# Mutational analysis of a minibinder against Mediator subunit 31

The target was Mediator of RNA polymerase II transcription subunit 31.

Target sequence: MDTLPTDDIRFQIELEFIQCLASPSYLNHLAINKYFDDPAFLNYLKYLKYWKKPEYARYVNYPHALTFLDLLDDEKFRQMIAHDTFRDMVHQQQGLHWMHYLNNRTKAKMAAAESE

Starting binder sequence: MSKEEFVKMVEGMSVKELKELFRMMLQDIFGDAFTDSQKTMLANSFSRKELIELAIVFFEKVELPEQEAANN

All structures and effects on binding reported here were computed, and none was measured by experiment.

## D32E

D32E probably made no real difference to predicted affinity. Neither aspartate nor the longer glutamate at this binder loop position held a steady contact with the target. The starting design remained the baseline.

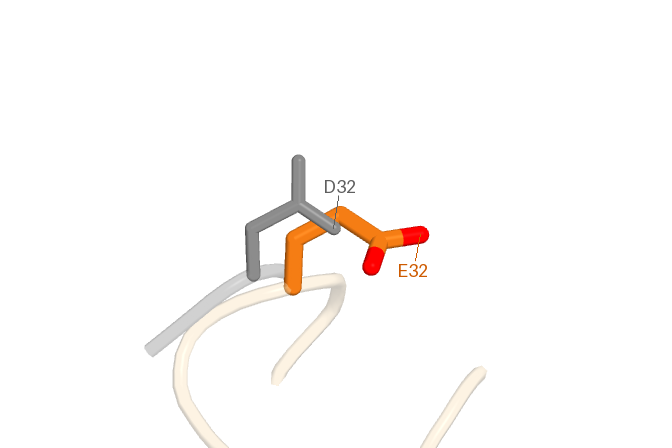
D32E, with no target residue close enough to draw; close-ups show old side chains in gray, new ones in orange and target residues in blue. In every panel, a dashed line is a polar contact in that particular model; the description keeps to bonds found in a majority of the models.

## F30L/F34L/L42F

F30L/F34L/L42F rendered the binder far less potent in the prediction and left no reliable binding pose. In the baseline, F30 in helix 2 lay against target P24, L27, F68, F77, M80 and F86. The loop residue F34 met target P24, F86, M89 and V90, while L42 in helix 3 met target M80, T85, F86 and M89. Smaller leucines may have underfilled this hydrophobic surface, although no mutation was isolated. The variant was discarded.

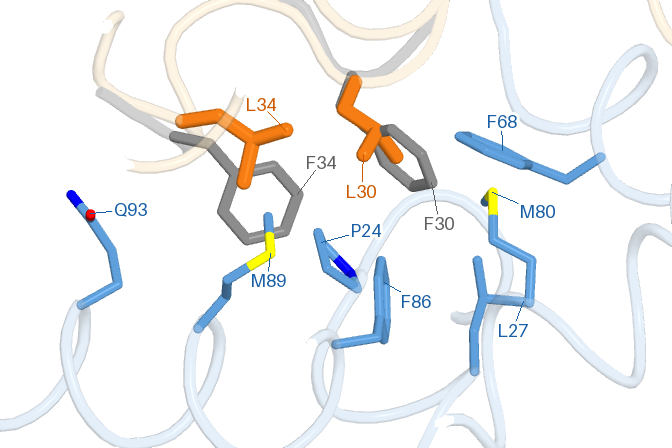
F30L and F34L overlaid on the baseline pose, with target P24, L27, F68, M80, F86, M89 and Q93.

## V7T/A33S/M41R

V7T/A33S/M41R decreased the binder's predicted affinity, and its placement became uncertain. V7 in helix 1 had made no steady target contact, A33 in the loop had a backbone hydrogen bond with target Q93, and M41 in helix 3 grazed target T85. Each mutation added polarity, but these sparse contacts did not identify a cause. None was kept.

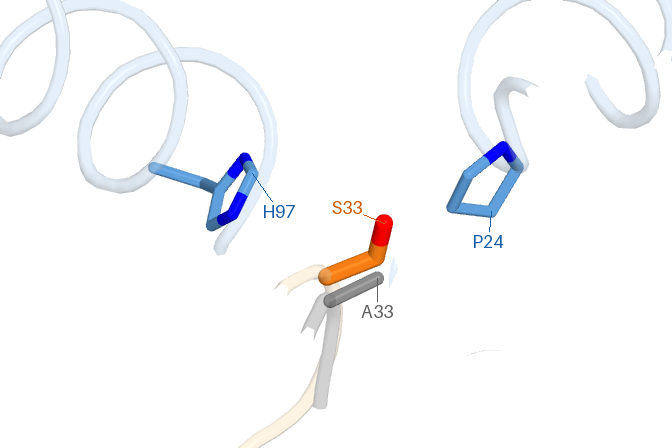
A33S with target P24 and H97.

## I29R

In the I29R variant, modelled recognition of the target was far poorer, with no dependable pose. I29 in helix 2 had rested against target F68 and L71. A charged arginine was probably ill suited to these nonpolar neighbors, and isoleucine was retained.

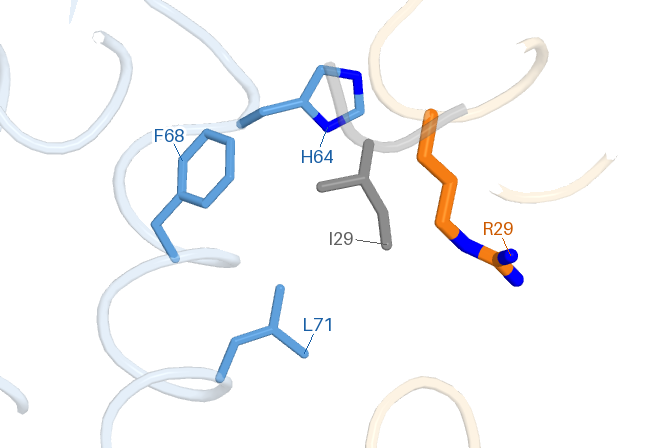
I29R overlaid on the baseline pose, with target H64, F68 and L71.

## K39I

For K39I, predicted binding stayed about the same. Lysine and isoleucine at this helix 3 position both only brushed target M89, so the added hydrophobicity apparently found little to cover. The hydrogen bond from binder S45 to target T85 disappeared without evident cost. The baseline was unchanged.

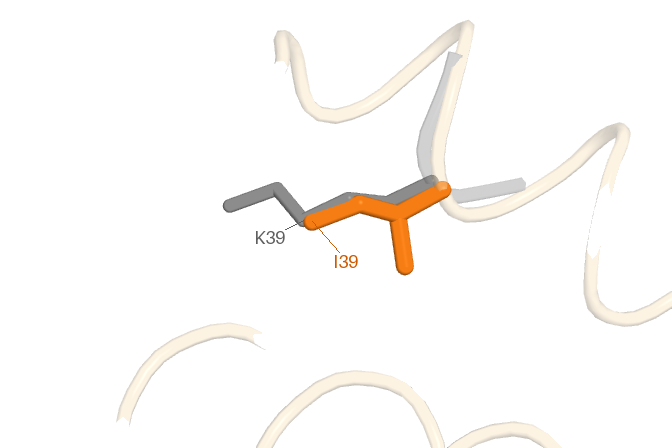
K39I, with no target residue close enough to draw.

## D28Y

With D28Y in place, predicted binding stayed roughly level. D28 in helix 2 had scarcely reached target H64, whereas tyrosine lay against it and formed a backbone hydrogen bond with it. Binder A33 also gained target P24. However, binder F30, F34 and F58 lost target F77, V90 and M80, respectively, which may have offset the gains. The mutation was not adopted.

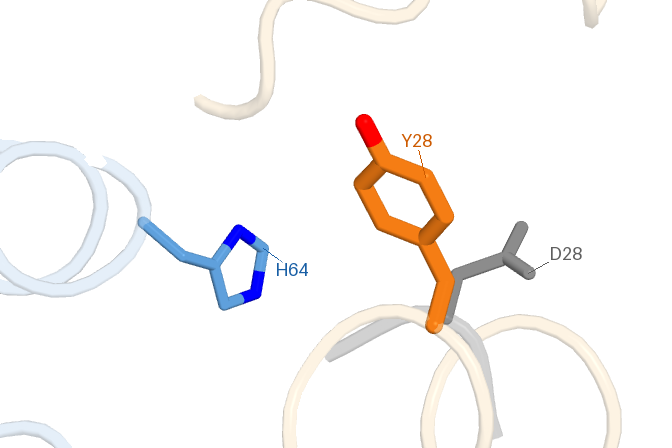
D28Y with target H64.

## E53M

E53M probably caused a large loss of affinity, as the prediction no longer settled on a pose. E53 in helix 4 had lain against target K76. Methionine kept a similar length but removed the negative charge, suggesting that charge complementarity mattered here, although no salt bridge was identified. Glutamate was retained.

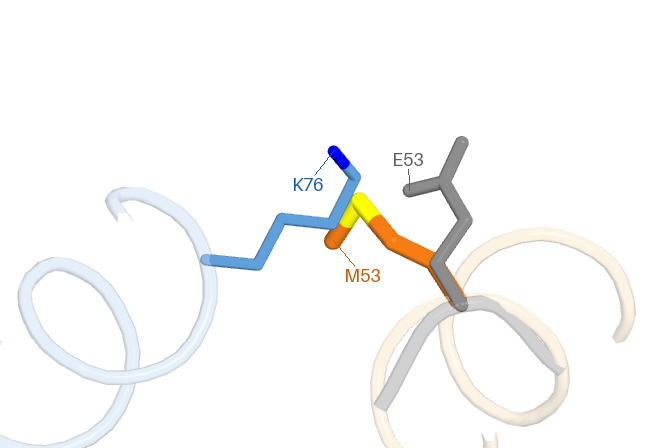
E53M overlaid on the baseline pose, with target K76.

## D32E/L42F/A70E

D32E/L42F/A70E made the binder more potent in the prediction. F42 preserved the leucine's contacts with target M80, T85, F86 and M89 and extended to H83. Nearby, binder M41 settled against target T85, while binder L26 loosened from target M80. Neither the loop position 32 nor position 70 in helix 4 engaged the target steadily, before or after. Fuller coverage by the aromatic ring was a plausible explanation, but L42F was not tested alone. This variant became the baseline.

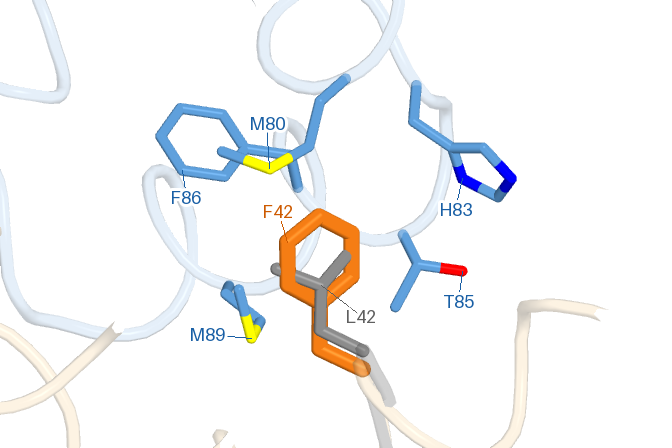
L42F with target M80, H83, T85, F86 and M89.

## F30Y/F34L/Q38Y

F30Y/F34L/Q38Y sharply decreased predicted affinity and yielded no trustworthy complex. Tyrosine added a hydroxyl to F30's largely nonpolar site, and leucine removed the ring that had met target P24, F86, M89 and V90. Q38 in helix 3 had contacted target M89 and hydrogen-bonded to target Q92, an arrangement a bulky tyrosine might not reproduce. Any of these could have contributed, and all were discarded.

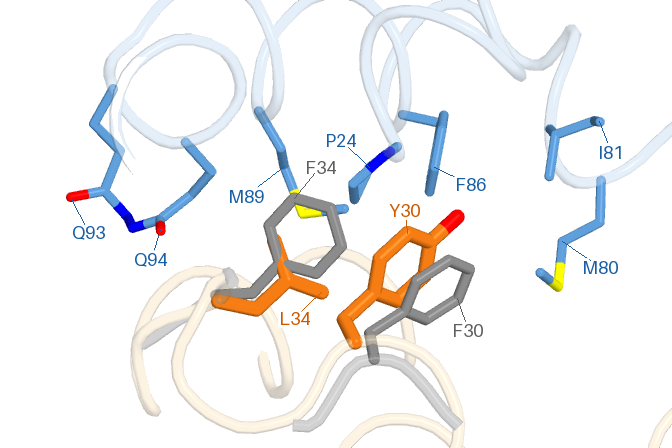
F30Y and F34L overlaid on the baseline pose, with target P24, M80, I81, F86, M89, Q93 and Q94.

## L26E

In the L26E variant, predicted recognition was far poorer, and the binder could not be placed reliably. L26 in helix 2 made only marginal contact with target M80 in this baseline, so lost contact alone hardly explained the result. A charge beside the hydrophobic interface may have been costly to bury or disturbed the binder's own core. Leucine was retained.

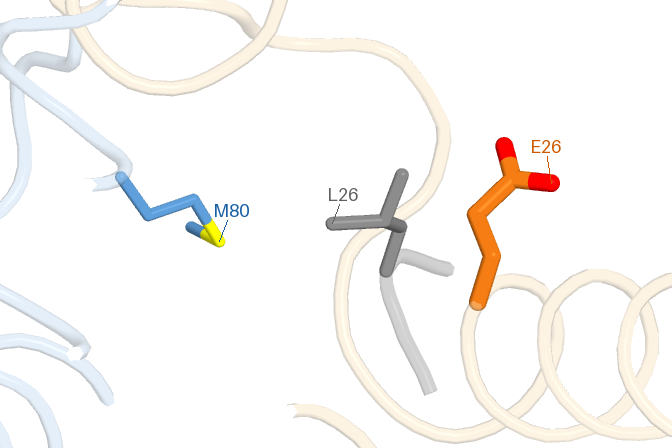
L26E overlaid on the baseline pose, with target M80.

## G31W

For G31W, predicted binding went down steeply, and no credible pose emerged. G31, in the loop after helix 2, had no steady target contact to lose. Tryptophan added bulk and restricted backbone flexibility, but the contacts did not explain the loss in this background. The baseline was unchanged.

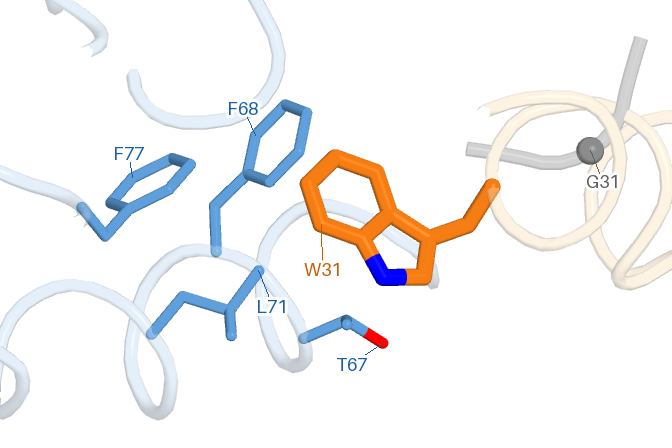
G31W with target T67, F68, L71 and F77.

## E63Y

With E63Y in place, predicted binding rose. Neither residue at this helix 4 position contacted the target steadily. Elsewhere, binder I29 gained a backbone hydrogen bond with target H64 and lost target L71, and binder S45 lost its hydrogen bond to target T85. The benefit appeared indirect, and these shifts did not clearly account for it. E63Y was carried into the baseline.

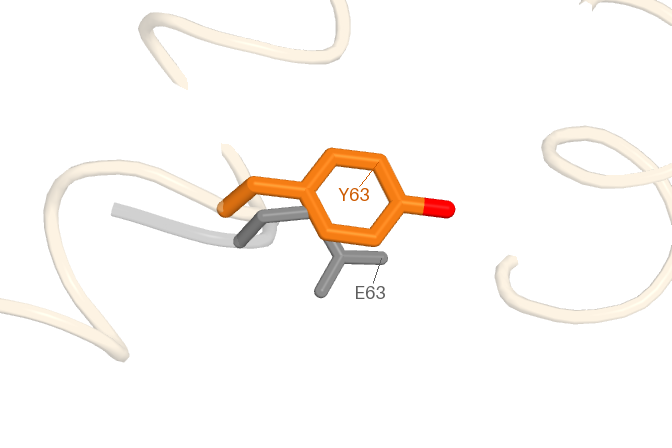
E63Y, with no target residue close enough to draw.

## F34Q

F34Q probably brought a large loss of affinity, with the modelled pose becoming unreliable. F34 had covered target P24, F86 and M89, and polar glutamine offered these residues little nonpolar surface. This single mutation supported a need for phenylalanine's hydrophobic bulk, consistent with both variants containing F34L. It was not kept.

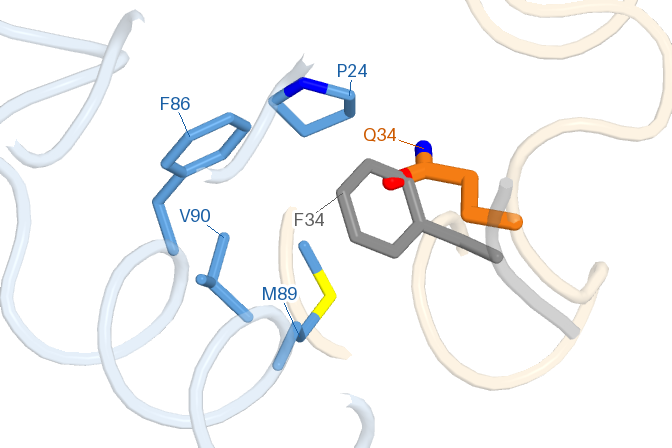
F34Q overlaid on the baseline pose, with target P24, F86, M89 and V90.

## E53A/L54A/V62G

E53A/L54A/V62G left the binder far less potent in the prediction, without a well-defined pose. All three mutations trimmed helix 4, where E53 had met target K76, L54 target K76 and M80, and V62 target T67 and L71. Lost surface, lost charge and glycine's tendency to destabilize helices were all possible causes. The variant was discarded.

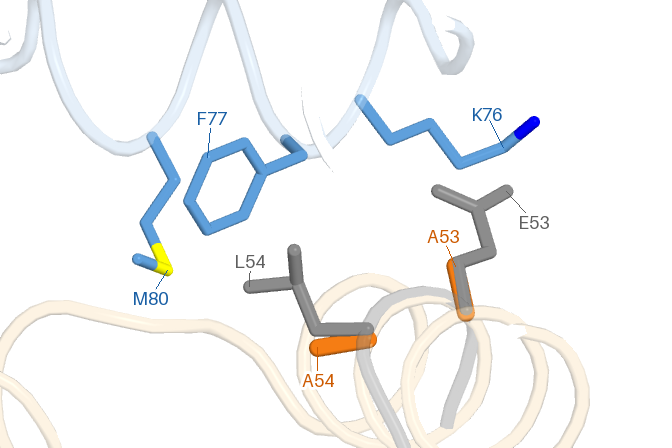
L54A and E53A overlaid on the baseline pose, with target K76, F77 and M80.

## I29L

I29L did not appreciably alter predicted affinity. Leucine preserved the contact with target F68 and the backbone hydrogen bond with target H64, and also reached target L71. Binder S45 regained its hydrogen bond to target T85, while binder F30 lost target F77 and M80. Position 29 thus appeared to accept either aliphatic isomer, in contrast to arginine. The baseline kept isoleucine.

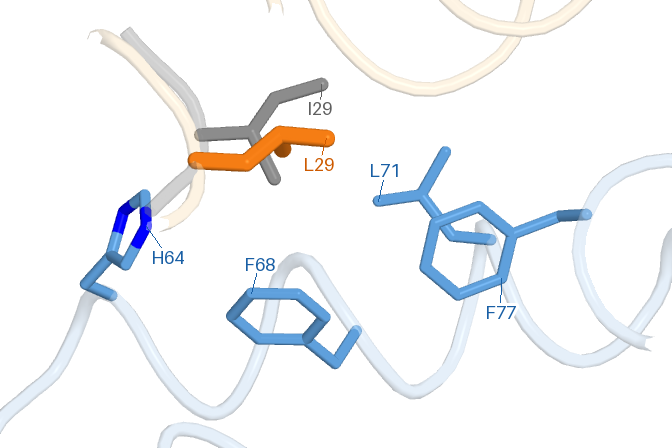
I29L with target H64, F68, L71 and F77.

## G31W

In the G31W variant of the baseline carrying E63Y, predicted recognition was better. Where glycine had made no steady contact, tryptophan lay against target H64, a partner suited to its broad aromatic face. Binder I29 lost its hydrogen bond with that histidine, binder F30 lost target L27, and binder K61 lost target D70. Only E63Y distinguished this variant from the earlier G31W variant, so the reversal reflected either dependence on that background or variability in the prediction. G31W joined the baseline.

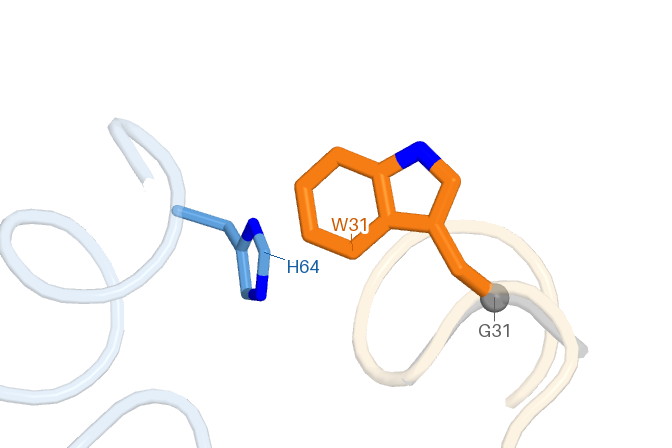
G31W with target H64.

## F22N/A33G/L54F

For F22N/A33G/L54F, predicted binding dropped greatly, and the binder's position was unresolved. F22 in helix 2 and L54 in helix 4 had both contacted target M80, with L54 also meeting target K76. Asparagine removed nonpolar surface there, while phenylalanine may have crowded the site. A33 had only skimmed target P24 and Q93, but glycine could have loosened the loop. The effects were not separable, and none of the mutations was kept.

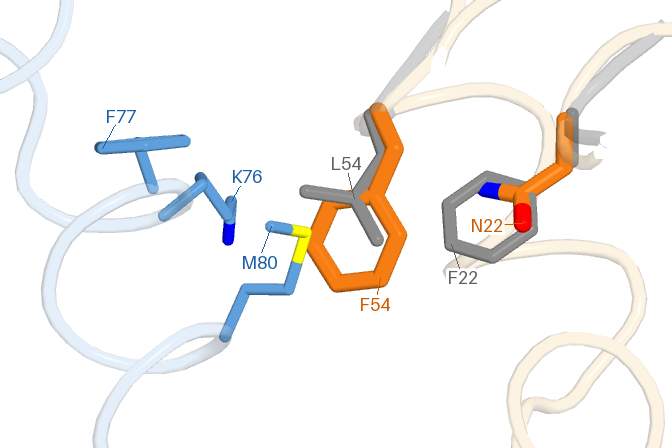
L54F and F22N overlaid on the baseline pose, with target K76, F77 and M80.

## I29L/F30W/V57E

With I29L/F30W/V57E in place, predicted binding fell sharply and the binder shifted on the target. W30 kept target F77 and F86 but exchanged P24, F68 and M80 for L71, K76 and D74, hydrogen-bonding to the last. Binder position 29 moved from target F68 to Y101, and position 57 in helix 4 from target D74 and K76 to Q79.

Binder M25 and Q27 gained backbone hydrogen bonds with target K76, and binder L26 regained target M80. Meanwhile, binder W31, F34 and E53 lost target H64, P24 and K76, respectively. Because I29L alone had been neutral, an oversized W30 or repulsion between E57 and target D74 was the likelier cause. The variant was discarded.

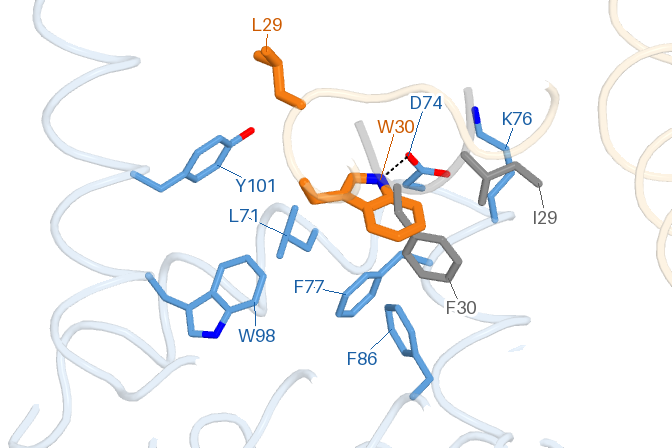
F30W and I29L, with the baseline binder overlaid on the new pose, beside target L71, D74, K76, F77, F86, W98 and Y101.

## Final design and target preferences

The best design carried G31W/D32E/L42F/E63Y/A70E. Its predicted binding was far better than that of the starting design, and its interface was modelled with confidence.

Final binder sequence: MSKEEFVKMVEGMSVKELKELFRMMLQDIFWEAFTDSQKTMFANSFSRKELIELAIVFFEKVYLPEQEAENN

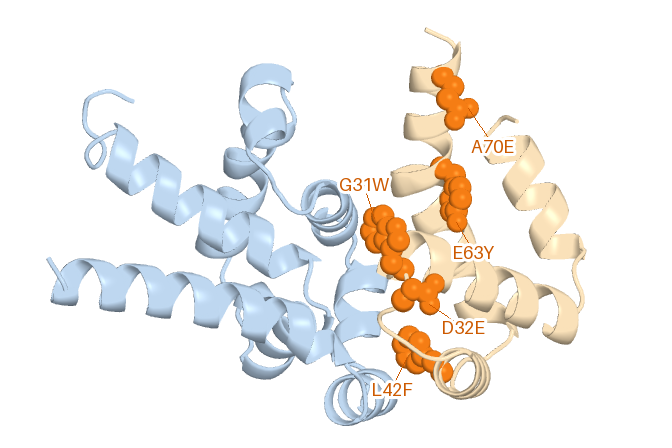
The final complex, with the target in pale blue, the binder in pale orange and side chains that differ from the start as orange spheres.

The predictions favored broad hydrophobic coverage of the target surface around F68, F77, M80, F86 and M89. Binder F30 and F34 were central, and every variant replacing either fared far worse, although only position 34 was tested alone. Binder F22, L54 and F58 converged on target M80, and F42 extended coverage to target H83 and T85. Position 29 suited isoleucine or leucine against target F68, and position 53 favored glutamate beside target K76. Tryptophan at position 31, against target H64, helped only in the presence of Y63, which itself made no steady target contact.

The predictions argued against charge at binder positions 26 and 29, a polar residue at 34 and removal of the acid at 53. Less directly, they disfavored resizing F30 or trimming the contact face of helix 4. Peripheral mutations at positions 28, 32 and 39 were tolerated but offered no predicted gain on their own.